The target is a CheW-like domain-containing protein from Archaea.

Target sequence: MKILTFSIGNSTYGIDIKYVRQALFRIKIEEYQSGRDYILGVVDIKGTLYPVVDFGMLLKGQESLGEYFIVLTTSNGGFVGKVDSILGIADISERILDSQVSVSDTLSPYVMGAAKVNGKIIFIVDVEKIIEAI

Starting minibinder: MILFKLLLKDKDENILESYDNVTLEEAFDLSAELRKEYKDEAPGEVQTFLENKNGYQLPIGAYDEFEEEEQ

Folding the sequences together gives this model.
Amino acid sequence: MKILTFSIGNSTYGIDIKYVRQALFRIKIEEYQSGRDYILGVVDIKGTLYPVVDFGMLLKGQESLGEYFIVLTTSNGGFVGKVDSILGIADISERILDSQVSVSDTLSPYVMGAAKVNGKIIFIVDVEKIIEAI
Amino acid sequence: MILFKLLLKDKDENILESYDNVTLEEAFDLSAELRKEYKDEAPGEVQTFLENKNGYQLPIGAYDEFEEEEQ
């Protein structure tokens, strides 16, 4: 399984690349009242409006400080995630997801597992769960 | 320090330009410059890609609302 890795603070997260359409640097976010503190607004990309999610707020409870944005698509719609930085692509075993994660109350409900790659913990994000909540 | 390769490709997947050992910030800066350079010659027909050492190529672009509205 290939994942796009990104950072928020000193934490590392991954998303299955099958959901990743592209990455953008600085976008024009239009205000949109959503009732959720992790929704920054919307962005128009080639005529389509995407909700913009602050992944720092959603995953860690703290604002993302970077200017990088990951455009994500699912069968149920698309959205854009704001992150601190993009780190690269890693290849992980799906068995590692099942065997190495201790679910704890401190993990975001949008983290579906974790993998250890070269001594580094990567939290795997559940993009399908995020699209359902927004 | 994480370093990448930036690739500029045409619609036929030909590599028009390649930049080795760039940082993430440098890659996005180059992407914006290359898109501006090719705007008149090949509008909308070029794309930039970020490649790490394992060879996966991620489409990247600078968002610039003013350039898309200019005719």

All structures here are model-generated, and the effects on binding are predicted from them rather than measured.

Together, Phe28Leu, Asn54Thr and Tyr56Asp in the binder are expected to lower affinity for the target. In the starting design, Phe28 on helix 1 rests against target Ala23, Leu24, Phe25 and Tyr68, Asn54 hydrogen-bonds to the backbone of target Ile89, and Tyr56 touches target Ile17 and Ile89. The variant cannot be placed reliably on the target, and no single substitution can be blamed. The starting design remains the incumbent.

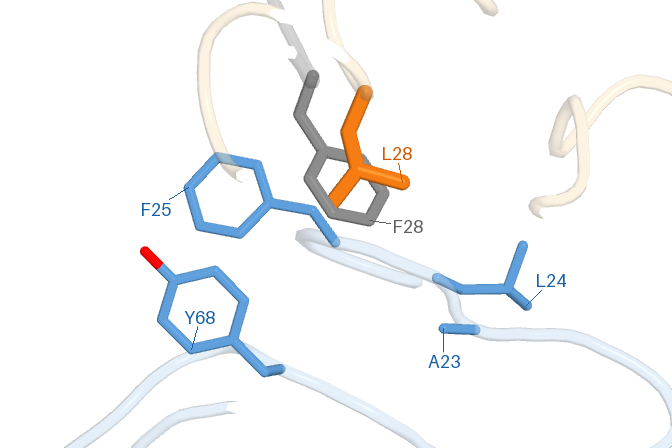
Phe28Leu near target Ala23, Leu24, Phe25 and Tyr68, with the old side chain gray, the new one orange and target residues blue. Only one of the repeated predictions is pictured each time, with dashes for its possible hydrogen bonds; the discussion ignores those that don't recur across predictions.

Introduced into this binder, Leu58Met is a predicted setback for binding. Leu58 on strand 4 leans on target Gln22. The more flexible methionine may fit less well than branched leucine, but its placement is too uncertain to tell. Leucine stays.

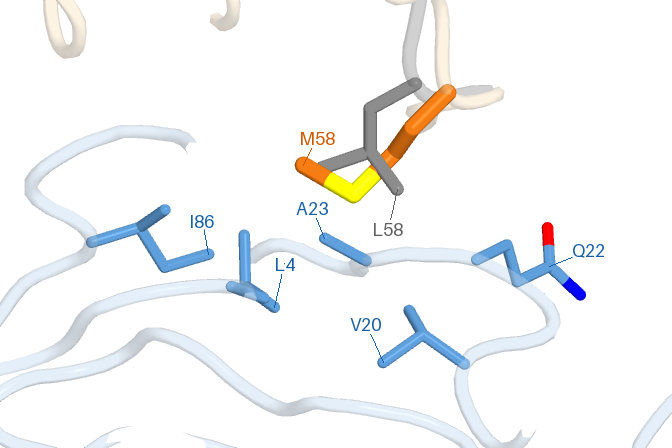
Leu58Met with target Leu4, Val20, Gln22, Ala23 and Ile86.

The Pro59Tyr variant is predicted to be affinity-enhancing. This strand 4 position keeps its backbone hydrogen bond with target Ala23 and adds packing against target Gln22. Nearby, binder Tyr56 trades target Ile17 for Lys2 and Asp91, hydrogen-bonding to the latter. Proline generally suits strands poorly, so its removal may matter as much as the new ring. This becomes the incumbent.

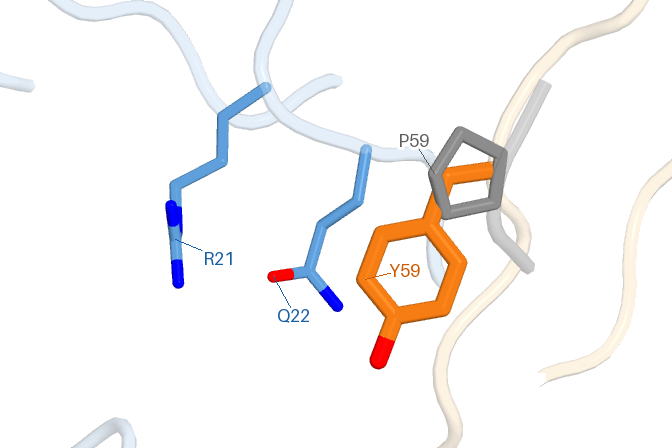
Pro59Tyr beside target Arg21 and Gln22.

With Ile2Met and Leu24Ile, predicted binding worsens sharply. In the incumbent, loop residue Ile2 touches target Leu87, and Leu24 on helix 1 sits against target Tyr68 and Ile86. Both replacements are hydrophobic, which suggests that shape matters at one or both sites, though there is no trustworthy complex to inspect. Neither is kept.

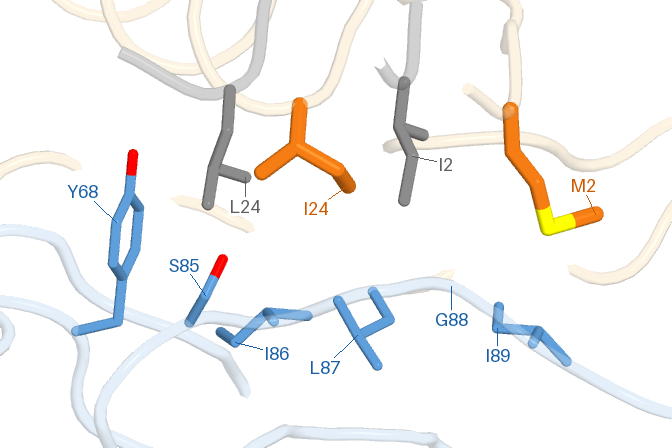
Leu24Ile and Ile2Met with target Tyr68 and the stretch from Ser85 to Ile89.

Modeling suggests that, with Phe28Ile, Tyr59His and Tyr63Val, the binder loses a great deal of affinity. Before the change, Tyr63 on helix 2 contacts target Ile27, Lys28 and Val43 and hydrogen-bonds to the backbone of target Asp44. Shrinking it along with the other two interface aromatics plausibly removes too much packing, but the variant's binding mode is unresolved. The incumbent stands.

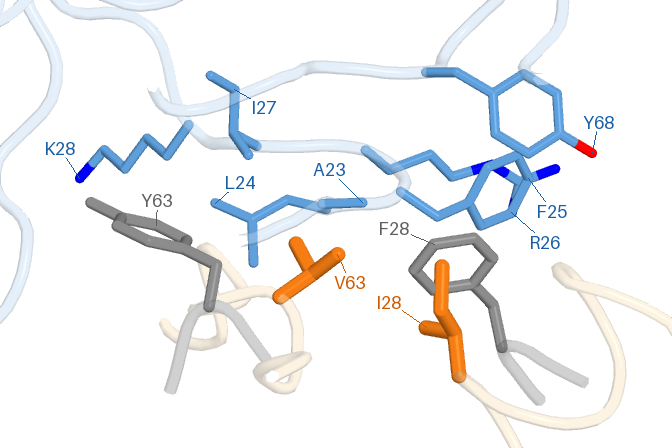
Tyr63Val and Phe28Ile with target Ala23 through Lys28 and Tyr68.

The predicted effect of Asn52Tyr plus Ile60Trp on binding is strongly negative. Asn52 on strand 3 hydrogen-bonds to the backbone of target Ile89, while loop residue Ile60 only grazes target Ala23. Bulky rings might disrupt that bond or crowd the interface, although no dependable arrangement emerges to confirm either idea. Both are dropped.

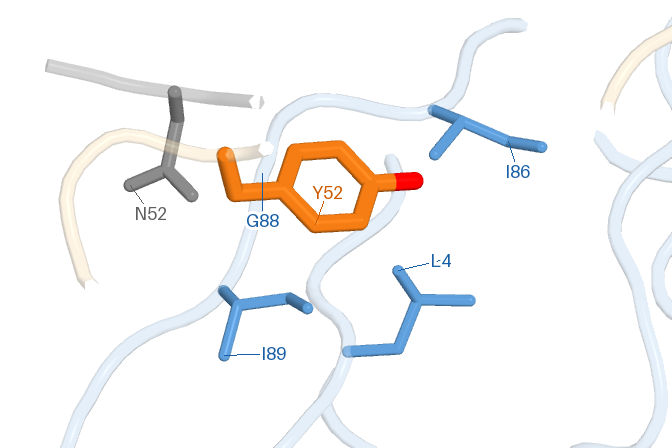
Asn52Tyr near target Leu4, Ile86, Gly88 and Ile89.

Ser18Ala and Gly61Thr in the binder are expected to raise affinity for the target. Position 18 on strand 2 has no lasting target contact in either form. Loop residue Gly61 only skims the target in the incumbent, whereas Thr61 packs against target Leu24 and restores the starting design's backbone hydrogen bond with target Ala23. Threonine may steady the loop, though its effect is not isolated. Both carry forward.

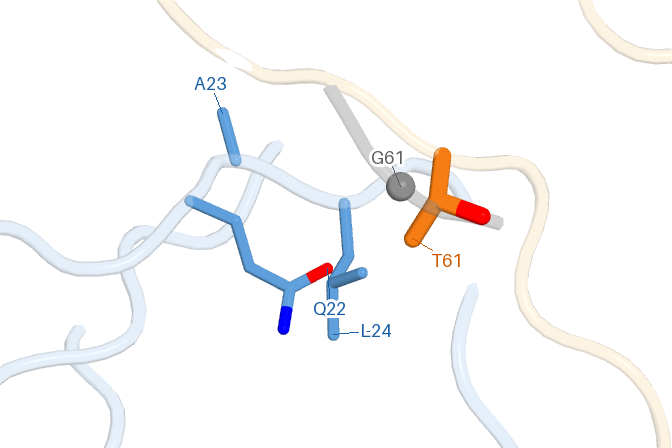
Gly61Thr alongside target Gln22, Ala23 and Leu24.

Introduced together, Asn52Asp, Tyr56Asp and Tyr59Lys are a predicted improvement for binding. Asp52 preserves the hydrogen bond to the backbone of target Ile89. On strand 4, Asp56 gives up target Asp91 but forms a salt bridge with target Lys2, a plausible source of the gain. Lys59 keeps the contacts with target Gln22 and Ala23, although it brings a positive charge near target Lys46. All three enter the incumbent. Tyr56Asp also appeared in the unsuccessful first variant, so a poor combination need not rule out its members.

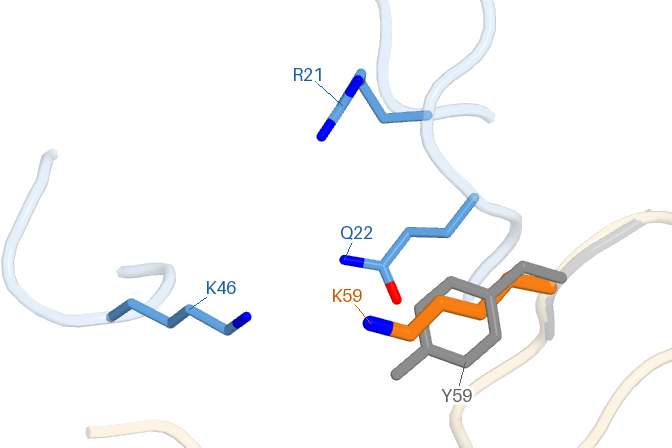
Tyr59Lys with target Arg21, Gln22 and Lys46.

The variant with Leu30Thr, Arg35Tyr and Tyr63Pro is computed to be affinity-enhancing. Positions 30 and 35 on helix 1 stay clear of the target. Tyr63 had packed against target Leu24, Ile27 and Ile45 and shared a backbone hydrogen bond with target Phe25, while Pro63 simply rests on that phenylalanine. Binder Phe66 now reaches target Ile27 and Val43, suggesting that helix 2 settles differently on this hydrophobic surface. The whole set is kept.

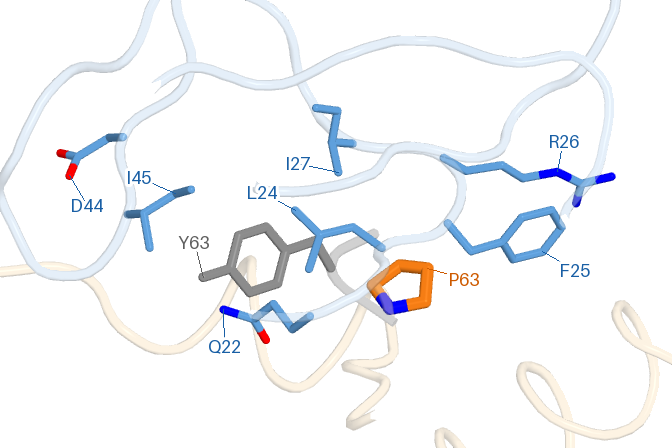
Tyr63Pro with target residues including Leu24, Phe25, Ile27 and Ile45.

With Ala32Gly and Glu65Ala, predicted binding improves. Neither position 32 on helix 1 nor position 65 on helix 2 consistently touches the target, before or after, so the contacts do not explain the gain. This variant takes over as the incumbent.

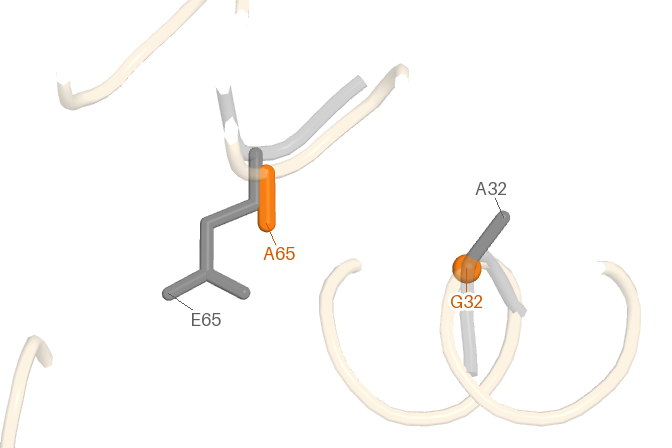
Glu65Ala and Ala32Gly, with no target residue close enough to be drawn.

Modeling suggests that, upon Leu58Met and Pro63Asp, the binder loses affinity. Met58 retains target Leu4 and Gln22 and adds Ala23, but Asp63 only brushes target Phe25 and Arg26, and binder Lys59 again approaches the like charge of target Lys46. A carboxylate is probably a poorer partner than proline for the target's phenyl ring. Methionine was also unfavorable alone earlier, so either substitution could contribute, and neither is retained.

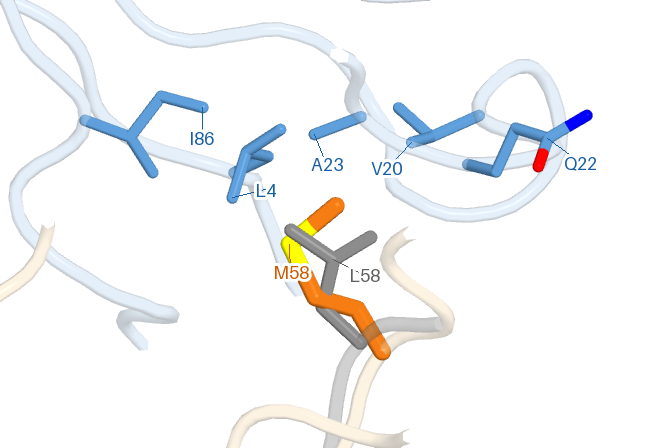
Leu58Met among target Leu4, Val20, Gln22, Ala23 and Ile86.

The computed effect of Lys59Gln with Phe66Lys on binding is strongly negative. Gln59 makes the same contacts with target Gln22 and Ala23 as lysine does. The visible loss is on helix 2, where Phe66 covers target Leu24, Ile27, Val43 and Ile45 and Lys66 finds no stable partner. Uncovering that hydrophobic patch is a likely cost. The incumbent is unchanged.

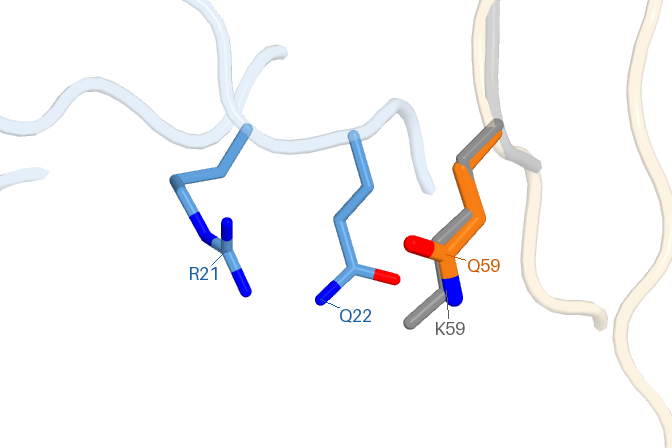
Lys59Gln next to target Arg21 and Gln22.

Phe4Lys, Leu24Lys and Glu70Asn in the binder are expected to lower affinity greatly. On strand 1, position 4 loses its packing against target Leu87. Lys24 still touches target Tyr68 and hydrogen-bonds to target Ser85 and Ile86, while Asn70 bonds to the backbone of target Asp44 and Lys46. Elsewhere, binder Glu25 loses a salt bridge with target Arg26, and binder Asp52 and Asn54 both release target Ile89. The new polar contacts apparently cannot repay these losses, and the variant is discarded.

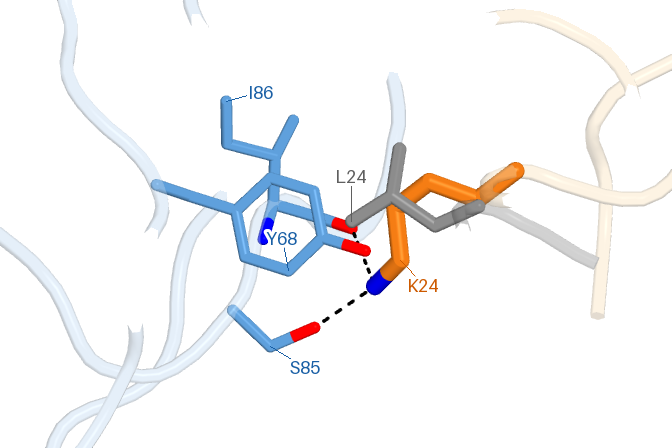
Leu24Lys with target Tyr68, Ser85 and Ile86.

Introduced alone, Phe66Lys is a predicted setback for binding. The ring's packing against target Leu24, Ile27, Val43 and Ile45 disappears, Lys66 lies near the like charge of target Lys28, and binder Lys59 nears target Lys46. This supports a hydrophobic role for Phe66, which stays. The drop is smaller than when Lys59Gln came with it, hinting that glutamine added a cost that its contacts do not reveal.

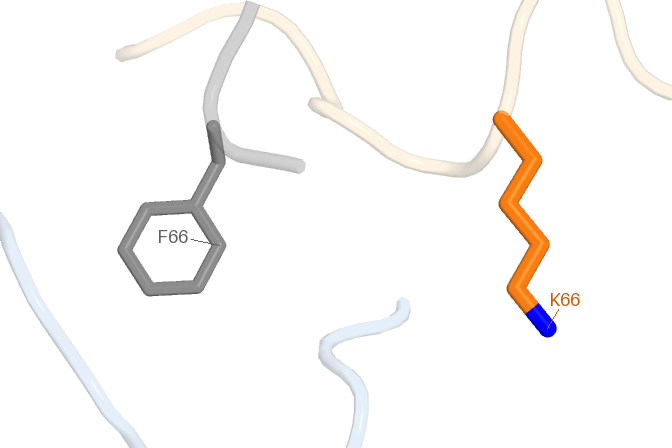
Phe66Lys, with the old binder laid onto the new pose and no target residue near enough to be drawn.

The combination of Tyr19His, Ala42Phe and Glu67Ala is predicted to be affinity-enhancing. Position 19 on strand 2 and loop position 42 have no persistent target contact in either version, and on helix 2, Ala67 merely loses glutamate's glancing contact with target Lys28. The interface offers no clear explanation, but all three join the incumbent.

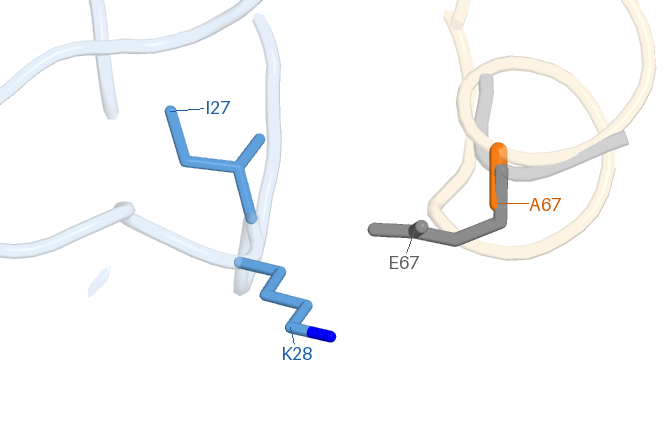
Glu67Ala near target Ile27 and Lys28.

With Ile2Val and Phe4Val, modeled binding worsens greatly. Both original side chains press against target Leu87, whereas Val2 hardly reaches it and Val4 loses touch. Binder Leu24 also leaves target Ser85, and binder Asn54 loses its bond to target Ile89, although binder Glu25 picks up target Phe25. The valines seem too short to hold this edge of the interface, and they are not kept.

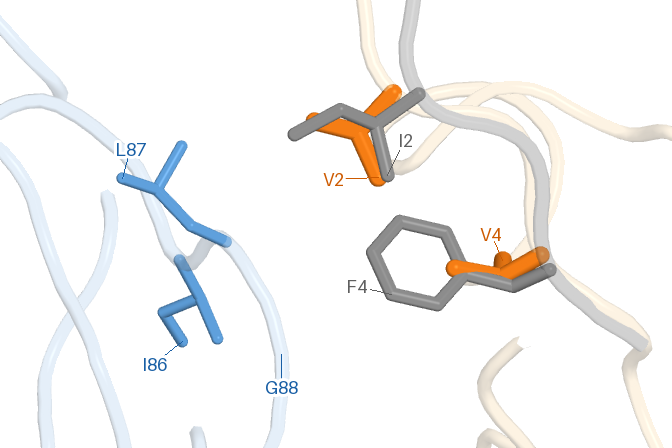
Phe4Val and Ile2Val beside target Ile86, Leu87 and Gly88.

Modeling suggests that, upon Glu70Asp, the binder loses affinity for the target. Glu70 on helix 2 shares a backbone-to-backbone hydrogen bond with target Lys46. Asp70 still bonds to that residue's backbone and adds packing against target Ile45, but its shorter side chain puts negative charge close to target Asp44. Repulsion is the likely explanation, and glutamate stays.

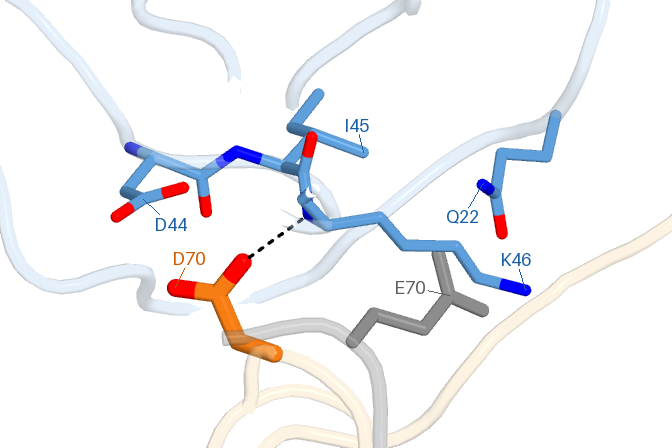
Glu70Asp with target Gln22, Asp44, Ile45 and Lys46.

The expected effect of Ile2His, Leu24Ser and Glu25Tyr on binding is strongly negative. His2 still meets target Leu87, Tyr25 lies against target Phe25, and binder Phe4 adds target Gly88. However, Ser24 exchanges leucine's packing against target Tyr68, Ser85 and Ile86 for a hydrogen bond to the Ile86 backbone, and binder Asn54 lets go of target Ile89. Lost packing at position 24 may be to blame, though it is not isolated. The incumbent holds.

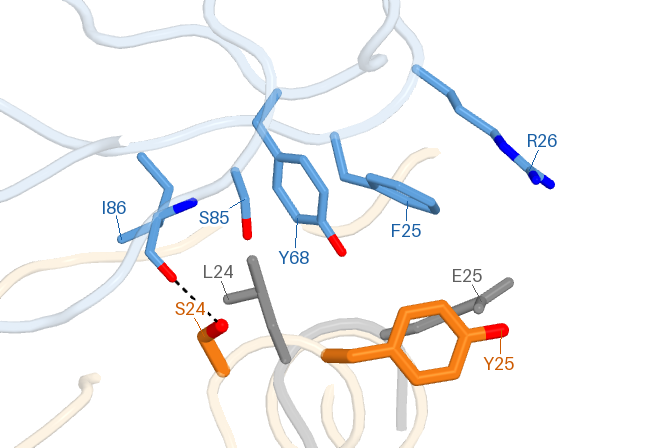
Leu24Ser and Glu25Tyr with target Phe25, Arg26, Tyr68, Ser85 and Ile86.

Phe4Asn, Lys59His and Pro63Ile in the binder are expected to lower affinity steeply. Asn4 no longer engages target Leu87, while His59 keeps the contacts with target Gln22 and Ala23. Ile63 moves from target Phe25 to Ile27, which binder Phe66 vacates. Binder Leu24 and Asn54 again lose target Ser85 and Ile89, respectively. Packing seems disturbed in more than one region, and none of these substitutions is adopted.

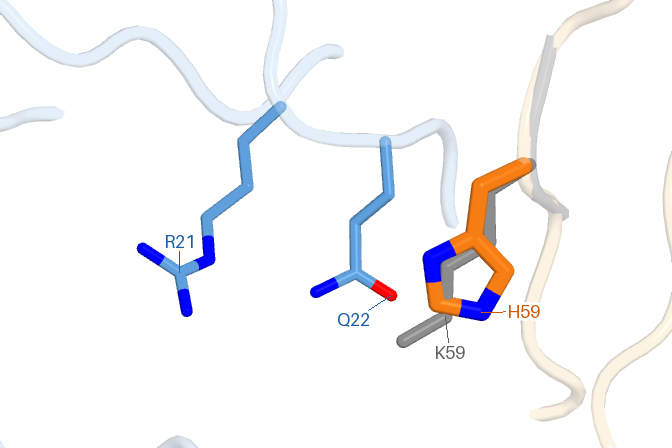
Lys59His beside target Arg21 and Gln22.

The best design overall is the incumbent that took in Tyr19His, Ala42Phe and Glu67Ala. Relative to the start, it also carries Ser18Ala, Leu30Thr, Ala32Gly, Arg35Tyr, Asn52Asp, Tyr56Asp, Pro59Lys, Gly61Thr, Tyr63Pro and Glu65Ala. It is predicted to bind far better than the starting design, and its interface is modeled with confidence.

Final sequence: MILFKLLLKDKDENILEAHDNVTLEEAFDTSGELYKEYKDEFPGEVQTFLEDKNGDQLKITAPDAFAEEEQ

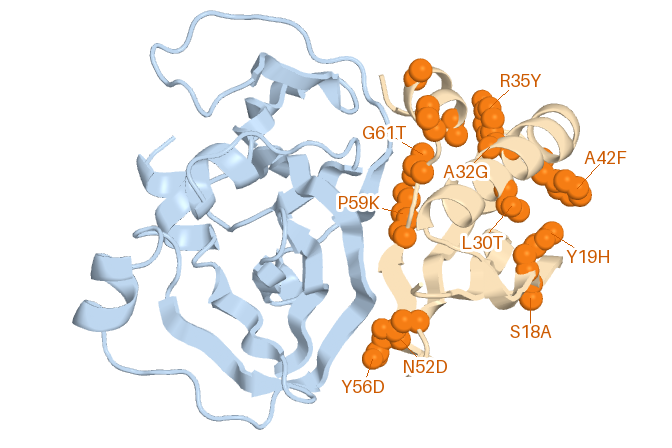
The whole final complex, with the target pale blue, the binder pale orange and side chains that differ from the start as orange spheres.

For this target, the predictions favor well-fitted hydrophobic side chains arranged around backbone hydrogen bonds. Binder Ile2 and Phe4 cover target Leu87, binder Leu24 fits against target Tyr68, Ser85 and Ile86, and binder Phe28 spans target Ala23 to Phe25 and Tyr68. Binder Leu58 meets target Leu4, Gln22 and Ala23, binder Pro63 rests on target Phe25, and binder Phe66 covers the target patch of Leu24, Ile27, Val43 and Ile45. Of these, only Leu58 and Phe66 are backed by single substitutions, and the rest are inferred from combinations.

Among polar contacts, the predictions favor compact groups such as binder Asp52 and Asn54 at the backbone of target Ile89, and an acidic residue at binder position 56 facing target Lys2. Binder positions 59 and 61 pair with the backbone of target Ala23, where the favored designs use tyrosine or lysine in place of proline, and threonine in place of glycine. Binder Glu70 pairs with the backbone of target Lys46. On the same modeled evidence, avoid shrinking or charging the binder's hydrophobic residues at 4, 24 and 66, reducing the ring at 28, using methionine at 58, adding bulky rings at 52 and 60 together, or placing a carboxylate close to target Asp44.